Designing a minibinder against a PssE/Cps14G family glycosyltransferase

The target is a polysaccharide biosynthesis glycosyltransferase of the PssE/Cps14G family from Lactobacillales, possibly one domain of a larger protein.

Target sequence: MILLIVGTQKFQFNRLLMTIDKLIDEKKITERVVAQVGNSDYKPVNYEFQDFFDSNKFDLLMDEATLIITHGGVGSIVSALKKNKKVIVVPRLKKYNEHIDDHQLEIVEEFKKRKHILLNTNLNDLYSDLCNIEYFKPNLYKKDSNRMLYEIDKFISEIN

The starting binder has 63 residues: QLAEEAEEEFEAFLEAYKKLALERGEGDEEEINFRVSVFMFLFRERLREFLEEEEEEEEEEEQ

The predicted pose of the binder on its target:
């Protein structure tokens, strides 16, 4: 199963969602696809989708997945890598009005440099990346410190 | 503006974390810098989600 995560930003990411439908129509994707479509208006025709998953559903889907395709949110990347999943990152780009800036590319490039993920910056190459991911051997990602996630949540909870 | 203050406080926390991690030999500087960057991006994502949830609750209450 392929888990597709487009994130929770208030911007559209229809470009990726439509590309996945096209690849299924062309028989280039034959695996089951389940998608988080977030705030995107495009409704997939060939695959299962929900706007958002609660944390339990997300964790179950992540466990079942053999491949993660994600917009480049660090939370999604880290969650997948902690479960030793193969990850293709298709980042949201400002030039397509998918994000307010391209700042996320900085950290995505670091994950790529360390061979944790496969980065796709051109959807015309997505099928090639899907073929190549089978042979991609991601470097192990150091499992997190739950202490740091606690500190993040603590800082957020004190914003009042 | 509130977001900027929260980011500055978390950045200060991460600087202290970085210093301590280096003193304890928890990795080389490059590895620790990457970890700090991951945490900063995670914080920004959670902060955005929190602020967007607050905005939605305010809009619902006004209707």
């Amino acid at each position: 199963m392929i888990l597709l995560i487009v994130g929770t930003q208030k911007f559209q990411f229809n470009r990726l969602l439509m590309t996945i439908d096209k690849l299924i129509d062309e028989k280039k994707i034959t695996e089951r696809v389940v998608a988080q479509v977030g705030n995107s208006d495009y409704k997939p025709v060939n695959y299962e989708f929900q706007d958002f998953f609660d944390s339990n559903k997300f964790d179950l889907l992540m466990d079942e997945a053999t491949l993660i395709i994600t917009h480049g949110g660090v939370g999604s990347i880290v969650s997948a890598l902690k479960k030793n999943k193969k990850v293709i990152v298709v980042p949201r780009l400002k030039k397509y009005n998918e994000h307010i800036d391209d700042h996320q590319l900085e950290i995505v490039e670091e994950f790529k440099k360390r061979k944790h993920i496969l980065l796709n910056t051109n959807l015309n190459d997505l099928y090639s990346d899907l073929c190549n991911i089978e042979y991609f051997k991601p470097n192990l990602y150091k499992k997190d410190s739950n202490r740091m996630l606690y500190e993040i949540d603590k800082f957020i909870s004190e914003i009042n | 503006q509130l977001a900027e203050e929260a980011e500055e406080e978390f950045e200060a926390f991460l600087e202290a974390y970085k210093k301590l991690a280096l003193e304890r030999g928890e990795g080389d500087e490059e590895e620790i810098n990457f970890r700090v960057s991951v945490f900063m991006f995670l914080f920004r994502e959670r902060l955005r989600e929190f602020l967007e949830e607050e905005e939605e609750e305010e809009e619902e209450e006004e209707q």

The target's site is mostly helical. One side presents V74, I107 and F111, with Q104 and R114 nearby, while the other presents M148, I152, F155 and I156, leading to I159 in a loop. The binder's second helix reaches both sides, and its first helix lies along the M148 side. All structures and effects on binding here are computational judgments from a predicted interface, with nothing measured. Every change is in the binder, and each variant is compared with the parent, the best design up to that point.

The first variant combines F13K and F41M, and predicted binding is about the same. In the first helix, F13 rests on the target's M148, E151 and F155, whereas lysine keeps only F155. In the second, methionine retains F41's packing on the target's V74, Q104 and I107 but loses H103. Long, flexible side chains may cover enough surface to stand in for these rings. The parent stays.

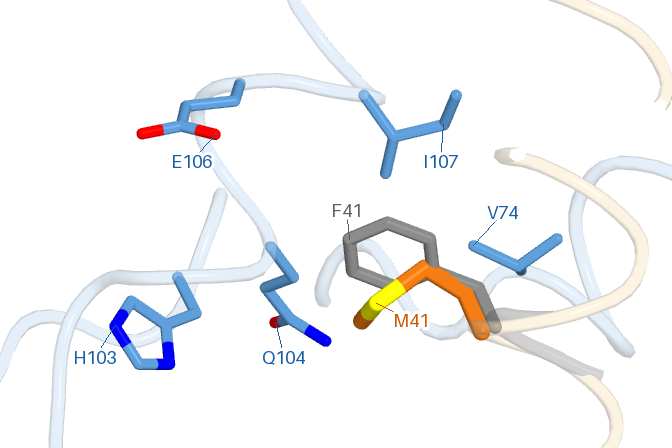
F41M beside the target's V74, H103, Q104 and I107, with the old side chain gray, the new one orange and target residues blue. Throughout, dashed lines are the polar contacts of just the one model drawn; the discussion ignores those that don't recur across predictions.

With F41L and F43L, computed binding goes down sharply. The model cannot place this binder with confidence, so only the old contacts offer clues. F43 lies against the target's I152, F155 and I156, a hydrophobic patch that leucine may fill less well. Since position 41 has already accepted methionine, suspicion leans toward F43L, although branched leucine could also fit poorly at 41.

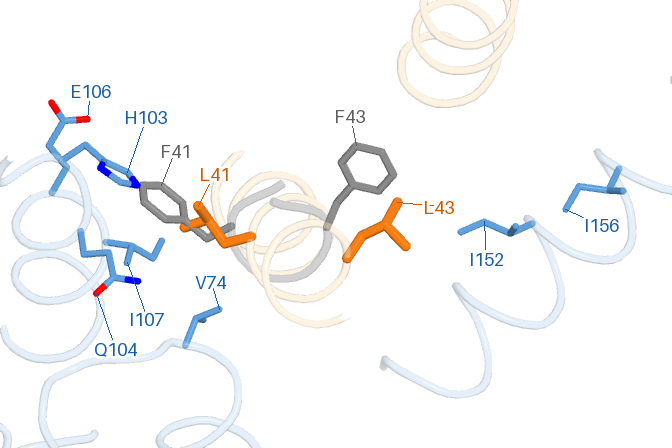
F41L and F43L with the target's V74, Q104, I107, I152 and I156.

The set E9D, F34L, F39W and F41W is predicted to be very harmful, and it yields no reliable pose. In the parent, E9 touches the target's F155, F39 meets M148, and F34 spreads over I107, E110, F111 and R114. Shrinking that broad ring while adding bulky tryptophans nearby could spoil the fit in several ways.

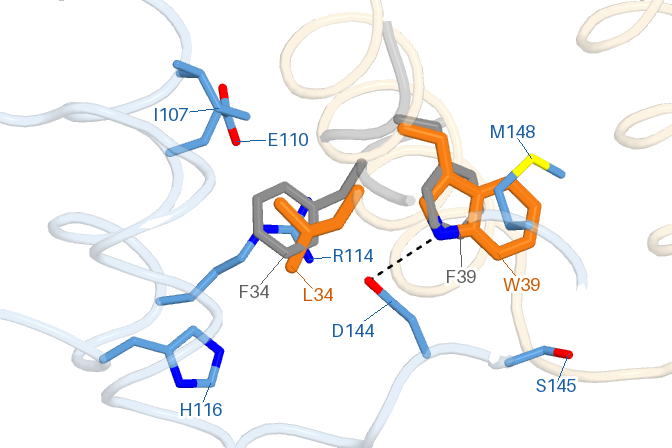
F34L and F39W near the target's I107, E110, R114, D144 and M148.

Next come Y17M, R35E, V38L and R46N, which together make predicted binding much weaker. No dependable placement emerges. R35E should relieve repulsion from the target's K142, but asparagine cannot reproduce R46's salt bridge to the target's D153 and has less length to lay against I152. The other changes disturb Y17 on the target's M148 and V38 on its F111, so the cause remains open.

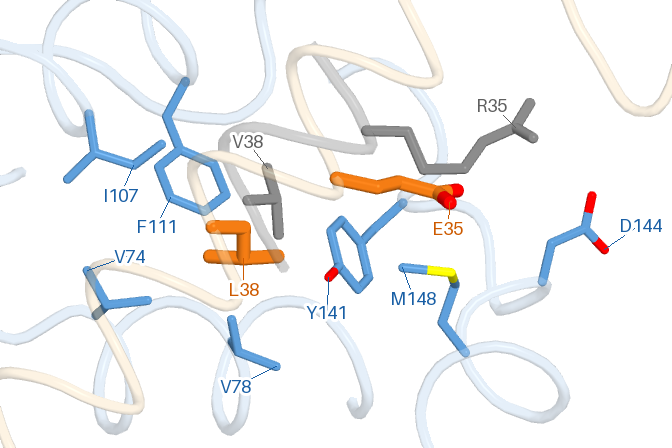
V38L and R35E among the target's V74, I107, F111, Y141 and D144.

Pairing F34N with E56A is computed to be strongly unfavorable, leaving the binder's position uncertain. Small, polar asparagine is a poor substitute for a ring against the target's I107 and F111. Alanine also removes the charge that pairs E56 with the target's K10. The ring seems the likelier loss, since exposed salt bridges often contribute little, but the pair does not separate them.

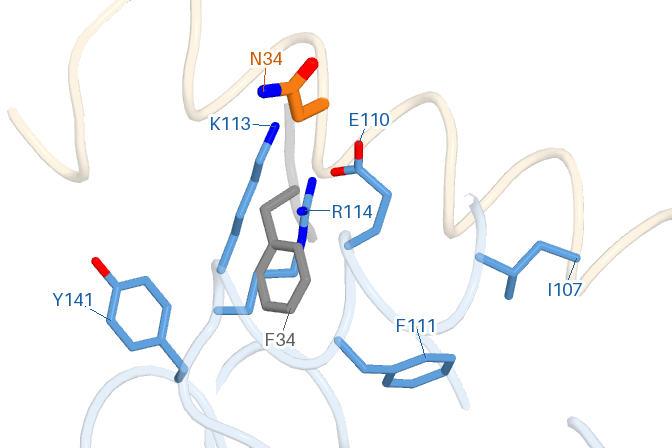
F34N facing the target's I107, E110, F111 and R114.

For E45L with L47Y, computed binding falls steeply, and the model finds no convincing complex. E45 accepts hydrogen bonds from the target's Q104 and from the backbone of V74 and G75. Backbone NH groups at the start of a helix suit a carboxylate, and leucine offers them no partner. Tyrosine meanwhile adds bulk where L47 meets the target's I156.

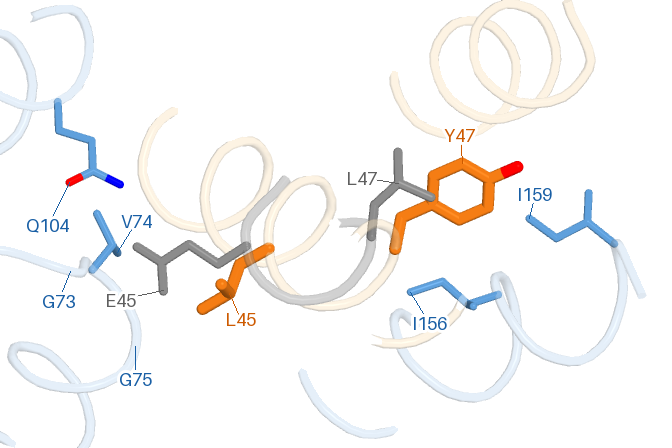
E45L and L47Y with the target's G73, V74, G75, Q104 and I156.

A variant carrying L42F and R48K has far weaker predicted binding. L42 sits between the target's V74 and I152, and phenylalanine keeps both while reaching G75 and L149. R48 only grazes the target's Q9, and lysine holds no stable contact. The added contacts do not explain the drop, though a rigid ring may crowd this space. Touching more residues need not mean fitting better.

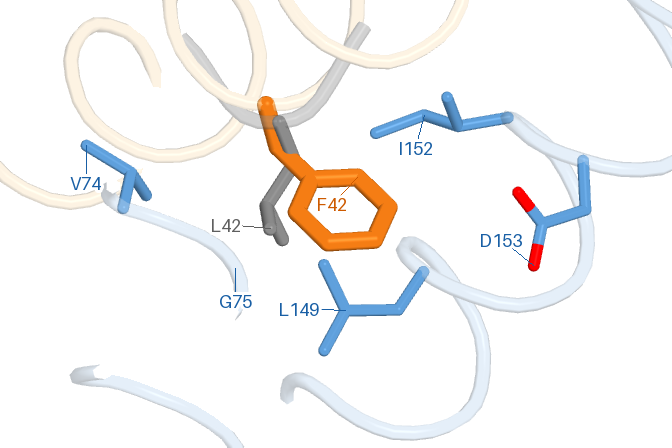
L42F among the target's V74, G75, L149 and I152.

Changing F10V, E30Y, R46Q and L47F together is predicted to be very harmful. With no trustworthy pose, the explanation rests on what is removed: F10's ring on the target's I152 and F155, E30's salt bridges to K113 and R114, and R46's bridge to D153. L47's packing on the target's I156 is altered too. Either lost charge pairing or poorer packing could be responsible.

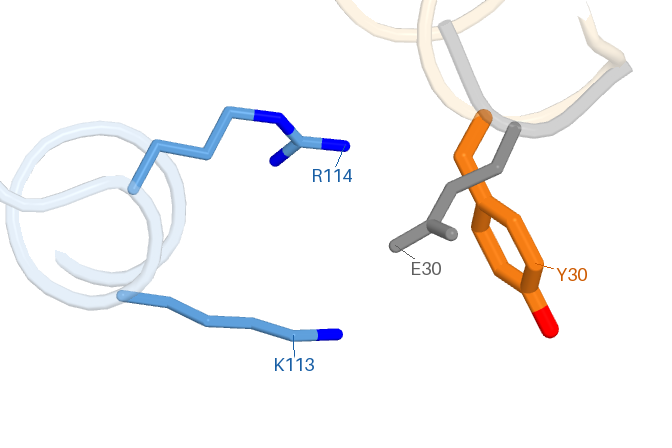
E30Y near the target's K113 and R114, with the variant laid onto the parent's pose.

The combination E30D, R35E, F41Q and L42M is predicted to be harmless, with no clear gain, so the parent stays. Aspartate at 30 keeps the bridge to the target's R114 but loses K113. Glutamate at 35 replaces a repulsion with contact to the target's K143, and the binder's E31 now pairs with R114 and K143. Q41 retains only the target's V74, while M42 keeps V74 and trades I152 for L149. Gains and losses may cancel, but position 41 evidently can do without a ring.

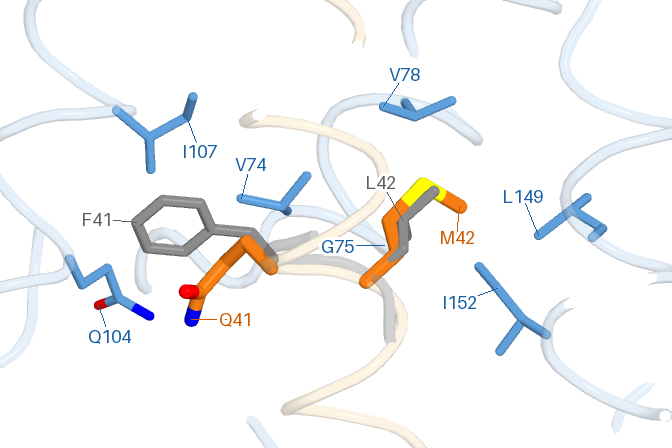
L42M and F41Q beside the target's V74, Q104, I107, L149 and I152.

With E9S, F13Y, F34L and R35M, predicted binding is much weaker and no pose is reliable. E9 and F13 normally lean on the target's F155, and R35 lies near its K142. Positions 13 and 35 have each tolerated a substitution, whereas F34L recurs from an earlier large drop. That suggests the target's I107 and F111 need a broader partner than leucine.

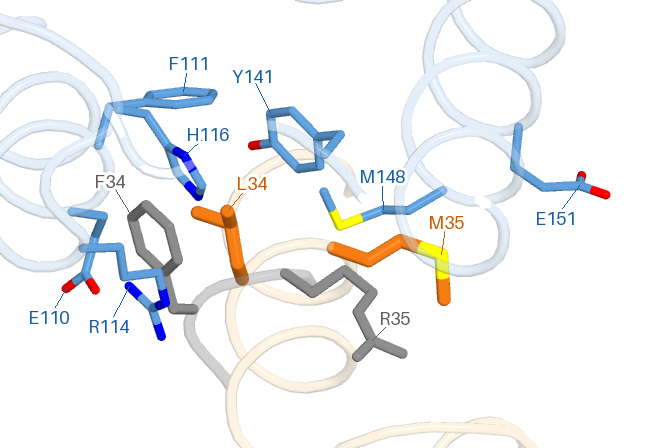
F34L and R35M near the target's E110, F111, R114 and Y141.

Computed binding for F10M, S37E, E45D and R46L goes down a long way, without a credible placement. Aspartate preserves E45's charge but may be too short to reach the target's V74 and G75 backbone. Leucine gives up R46's bridge to the target's D153, and methionine replaces F10's flat face on I152 and F155. Glutamate also brings charge to where S37 skims the target's I107.

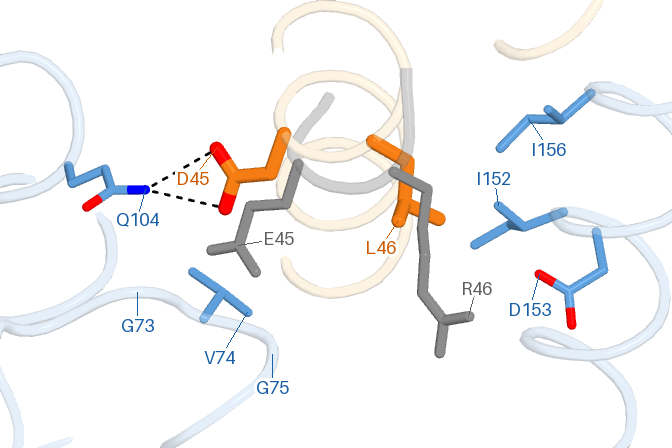
E45D and R46L with the target's V74, G75, Q104, I152 and D153.

The group F10R, F39M, R48M and E49D is computed to be highly unfavorable. The binder shifts, and R10 makes no lasting contact where F10 covered the target's I152 and F155. M39 leaves the target's M148 and only brushes D144, while positions 48 and 49 lose faint contacts with its Q9 and T8. Although the binder's E31 gains a bridge to the target's R114, its A6, E9 and F13 also lose packing. A charge on this hydrophobic patch plausibly dislodges the first helix.

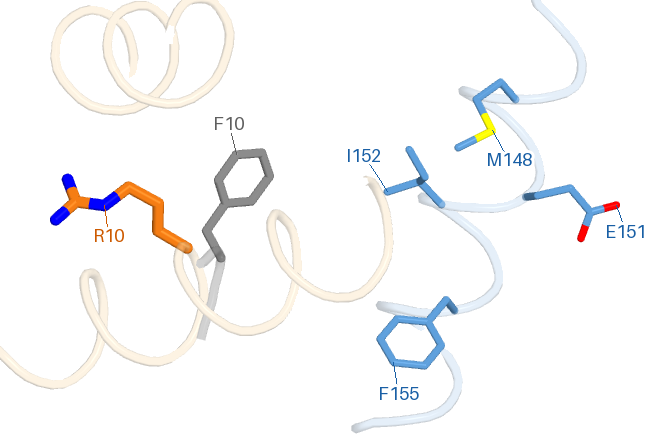
F10R opposite the target's M148, E151, I152 and F155.

F39Y with R48A leaves predicted binding essentially unchanged, and neither is kept. Tyrosine preserves the ring on the target's M148 and extends to D144, while the binder's E31 picks up a bridge to the target's K142. Alanine drops R48's slight contact with the target's Q9. That arginine looks dispensable, which points toward L42F in the earlier pairing with R48K.

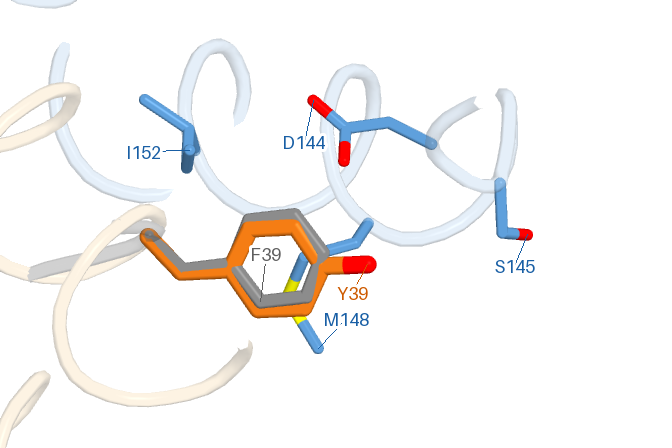
F39Y beside the target's D144, S145 and M148.

Together, E9H, F10L, F34T and F50L are predicted to be severely harmful, and the model cannot settle on a pose. Smaller side chains replace F10 on the target's I152 and F155, F34 on its I107 and F111, and F50 on its I156 and I159. E9's contact with the target's F155 is also altered. Losing so much aromatic surface at once probably leaves the site poorly covered.

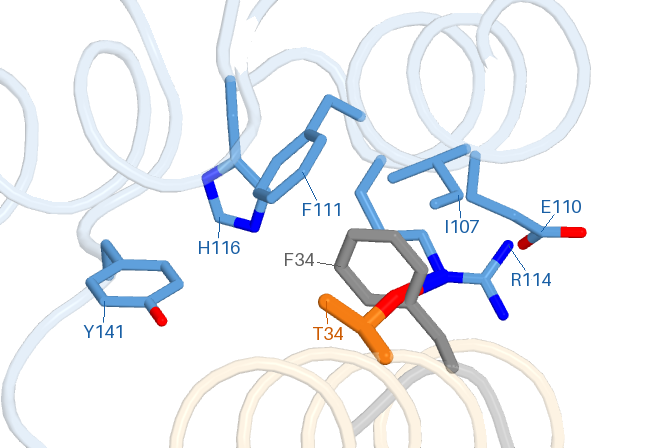
F34T facing the target's I107, E110, F111 and R114.

The pair L2N and F50Y is computed to be favorable and gives a new parent. Tyrosine keeps the ring against the target's I156 and I159 and adds a hydrogen bond to the I159 backbone. Position 2, in a loop, only skims I159 before and after. The binder's Q1 gains a backbone hydrogen bond with the target's N160, while its F43 loses F155. The added hydroxyl is an appealing explanation, but both changes may contribute.

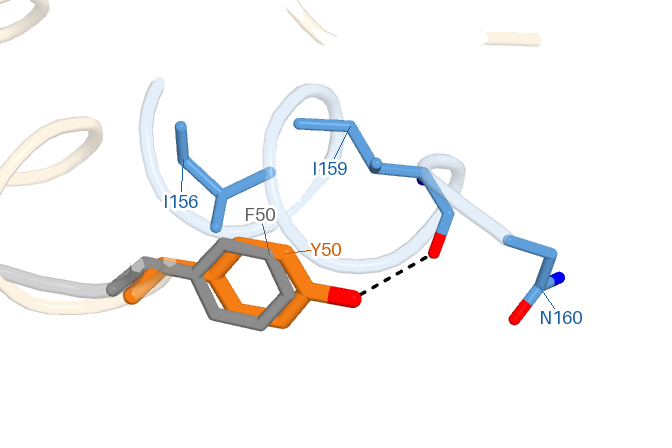
F50Y with the target's I156, I159 and N160.

On this parent, E31Q, R35L, E45Y and Y50M send computed binding far down, with no dependable pose. E31 has no persistent partner here, and R35 lies by the target's K142 and D144. The more obvious losses are E45's carboxylate at the target's V74 and G75 backbone and Y50's ring and hydrogen bond at its I159. Neither replacement is likely to reproduce those bonds.

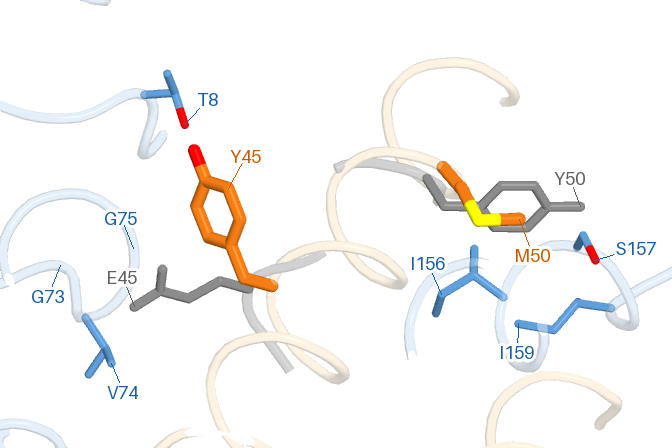
E45Y and Y50M near the target's V74, G75, I156 and I159, with the variant laid onto the parent's pose.

With A6V, E9R, F13Y and L42M, predicted binding is stronger, and all four pass into the new parent. Valine extends position 6 from the target's I159 to F155 and E158. Arginine at 9 keeps the packing on F155 and turns repulsion from E158 into a salt bridge. Y13 retains the old ring's partners, and M42 again holds the target's V74 while exchanging I152 for L149. Better packing and charge matching along the first helix may explain the gain, though no change is isolated.

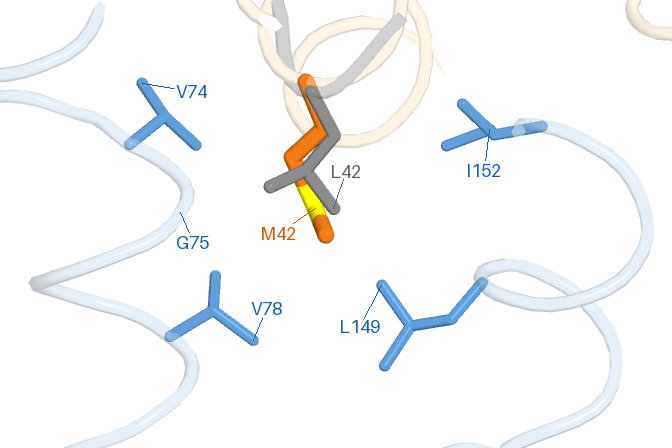
L42M among the target's V74, G75, L149 and I152.

Adding S37A and F39Y is predicted to be harmless but no real help, so the parent stands. Position 37 only grazes the target's I107 with either side chain. Tyrosine at 39 stays on the target's M148 but loses the D144 contact that phenylalanine makes in this parent. Once more, its hydroxyl brings no evident benefit.

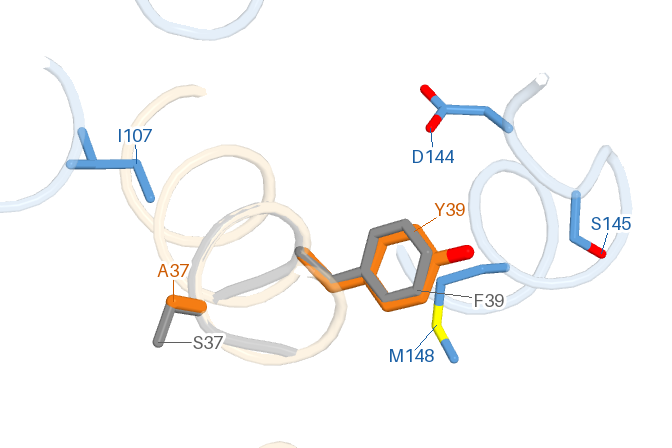
F39Y and S37A near the target's I107, D144 and M148.

The changes M42D, L47F, Y50E and E56D make predicted binding much weaker. D42 keeps the target's V74 but loses L149, and the binder's E45 loses its bond to the target's G75. F47 moves from the target's I156 to I159, while E50 hardly reaches I156 and loses I159 altogether. D56 still pairs with the target's K10. Placing carboxylates against hydrophobic surface at 42 and 50 is the likely cost.

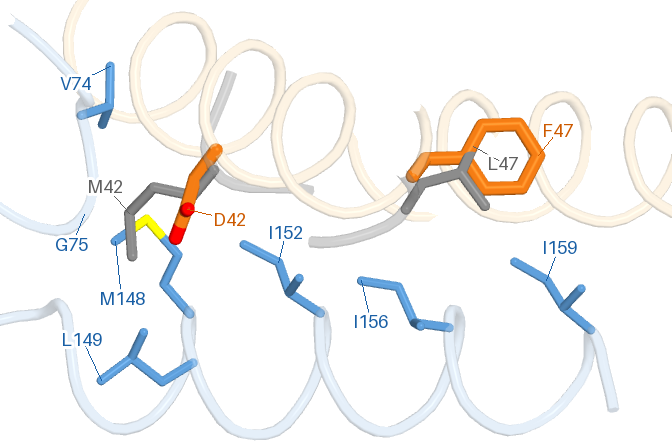
M42D and L47F with the target's V74, L149, I152, I156 and I159.

The best design overall carries L2N, A6V, E9R, F13Y, L42M and F50Y. Its predicted binding is stronger than the starting binder's, and its interface is modelled with confidence.

Final sequence: QNAEEVEERFEAYLEAYKKLALERGEGDEEEINFRVSVFMFMFRERLREYLEEEEEEEEEEEQ

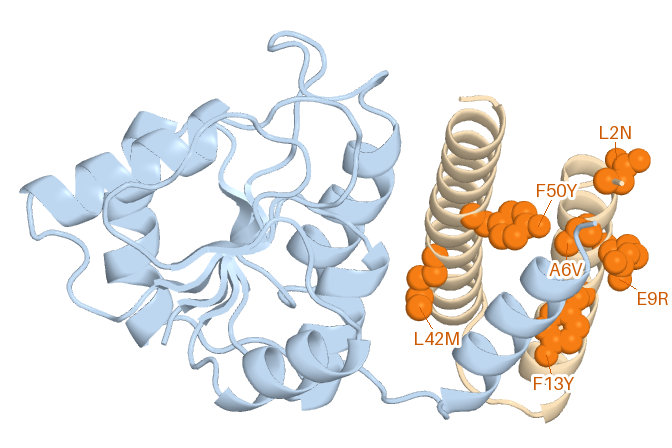
The final complex, with the target pale blue, the binder pale orange and side chains that differ from the start as orange spheres.

The predictions favor a binder that covers both hydrophobic sides of this site, although grouped changes make individual assignments tentative. They favor phenylalanine at 34 against the target's I107 and F111, and at 10 and 43 around its I152. Position 39 takes either phenylalanine or tyrosine against the target's M148, and position 42 suits leucine or methionine beside its V74.

The favored polar partners are the binder's E45 for the target's V74 and G75 backbone, R46 for D153, and Y50 for the I159 backbone. Valine at 6 and arginine at 9 suit the target's F155 and E158, while positions 13, 37, 41 and 48 allow some latitude. The predictions argue against shrinking the rings at 10, 34 and 43, replacing E45 or R46, putting a bulky ring at 42, or placing charge at 10, 42 or 50.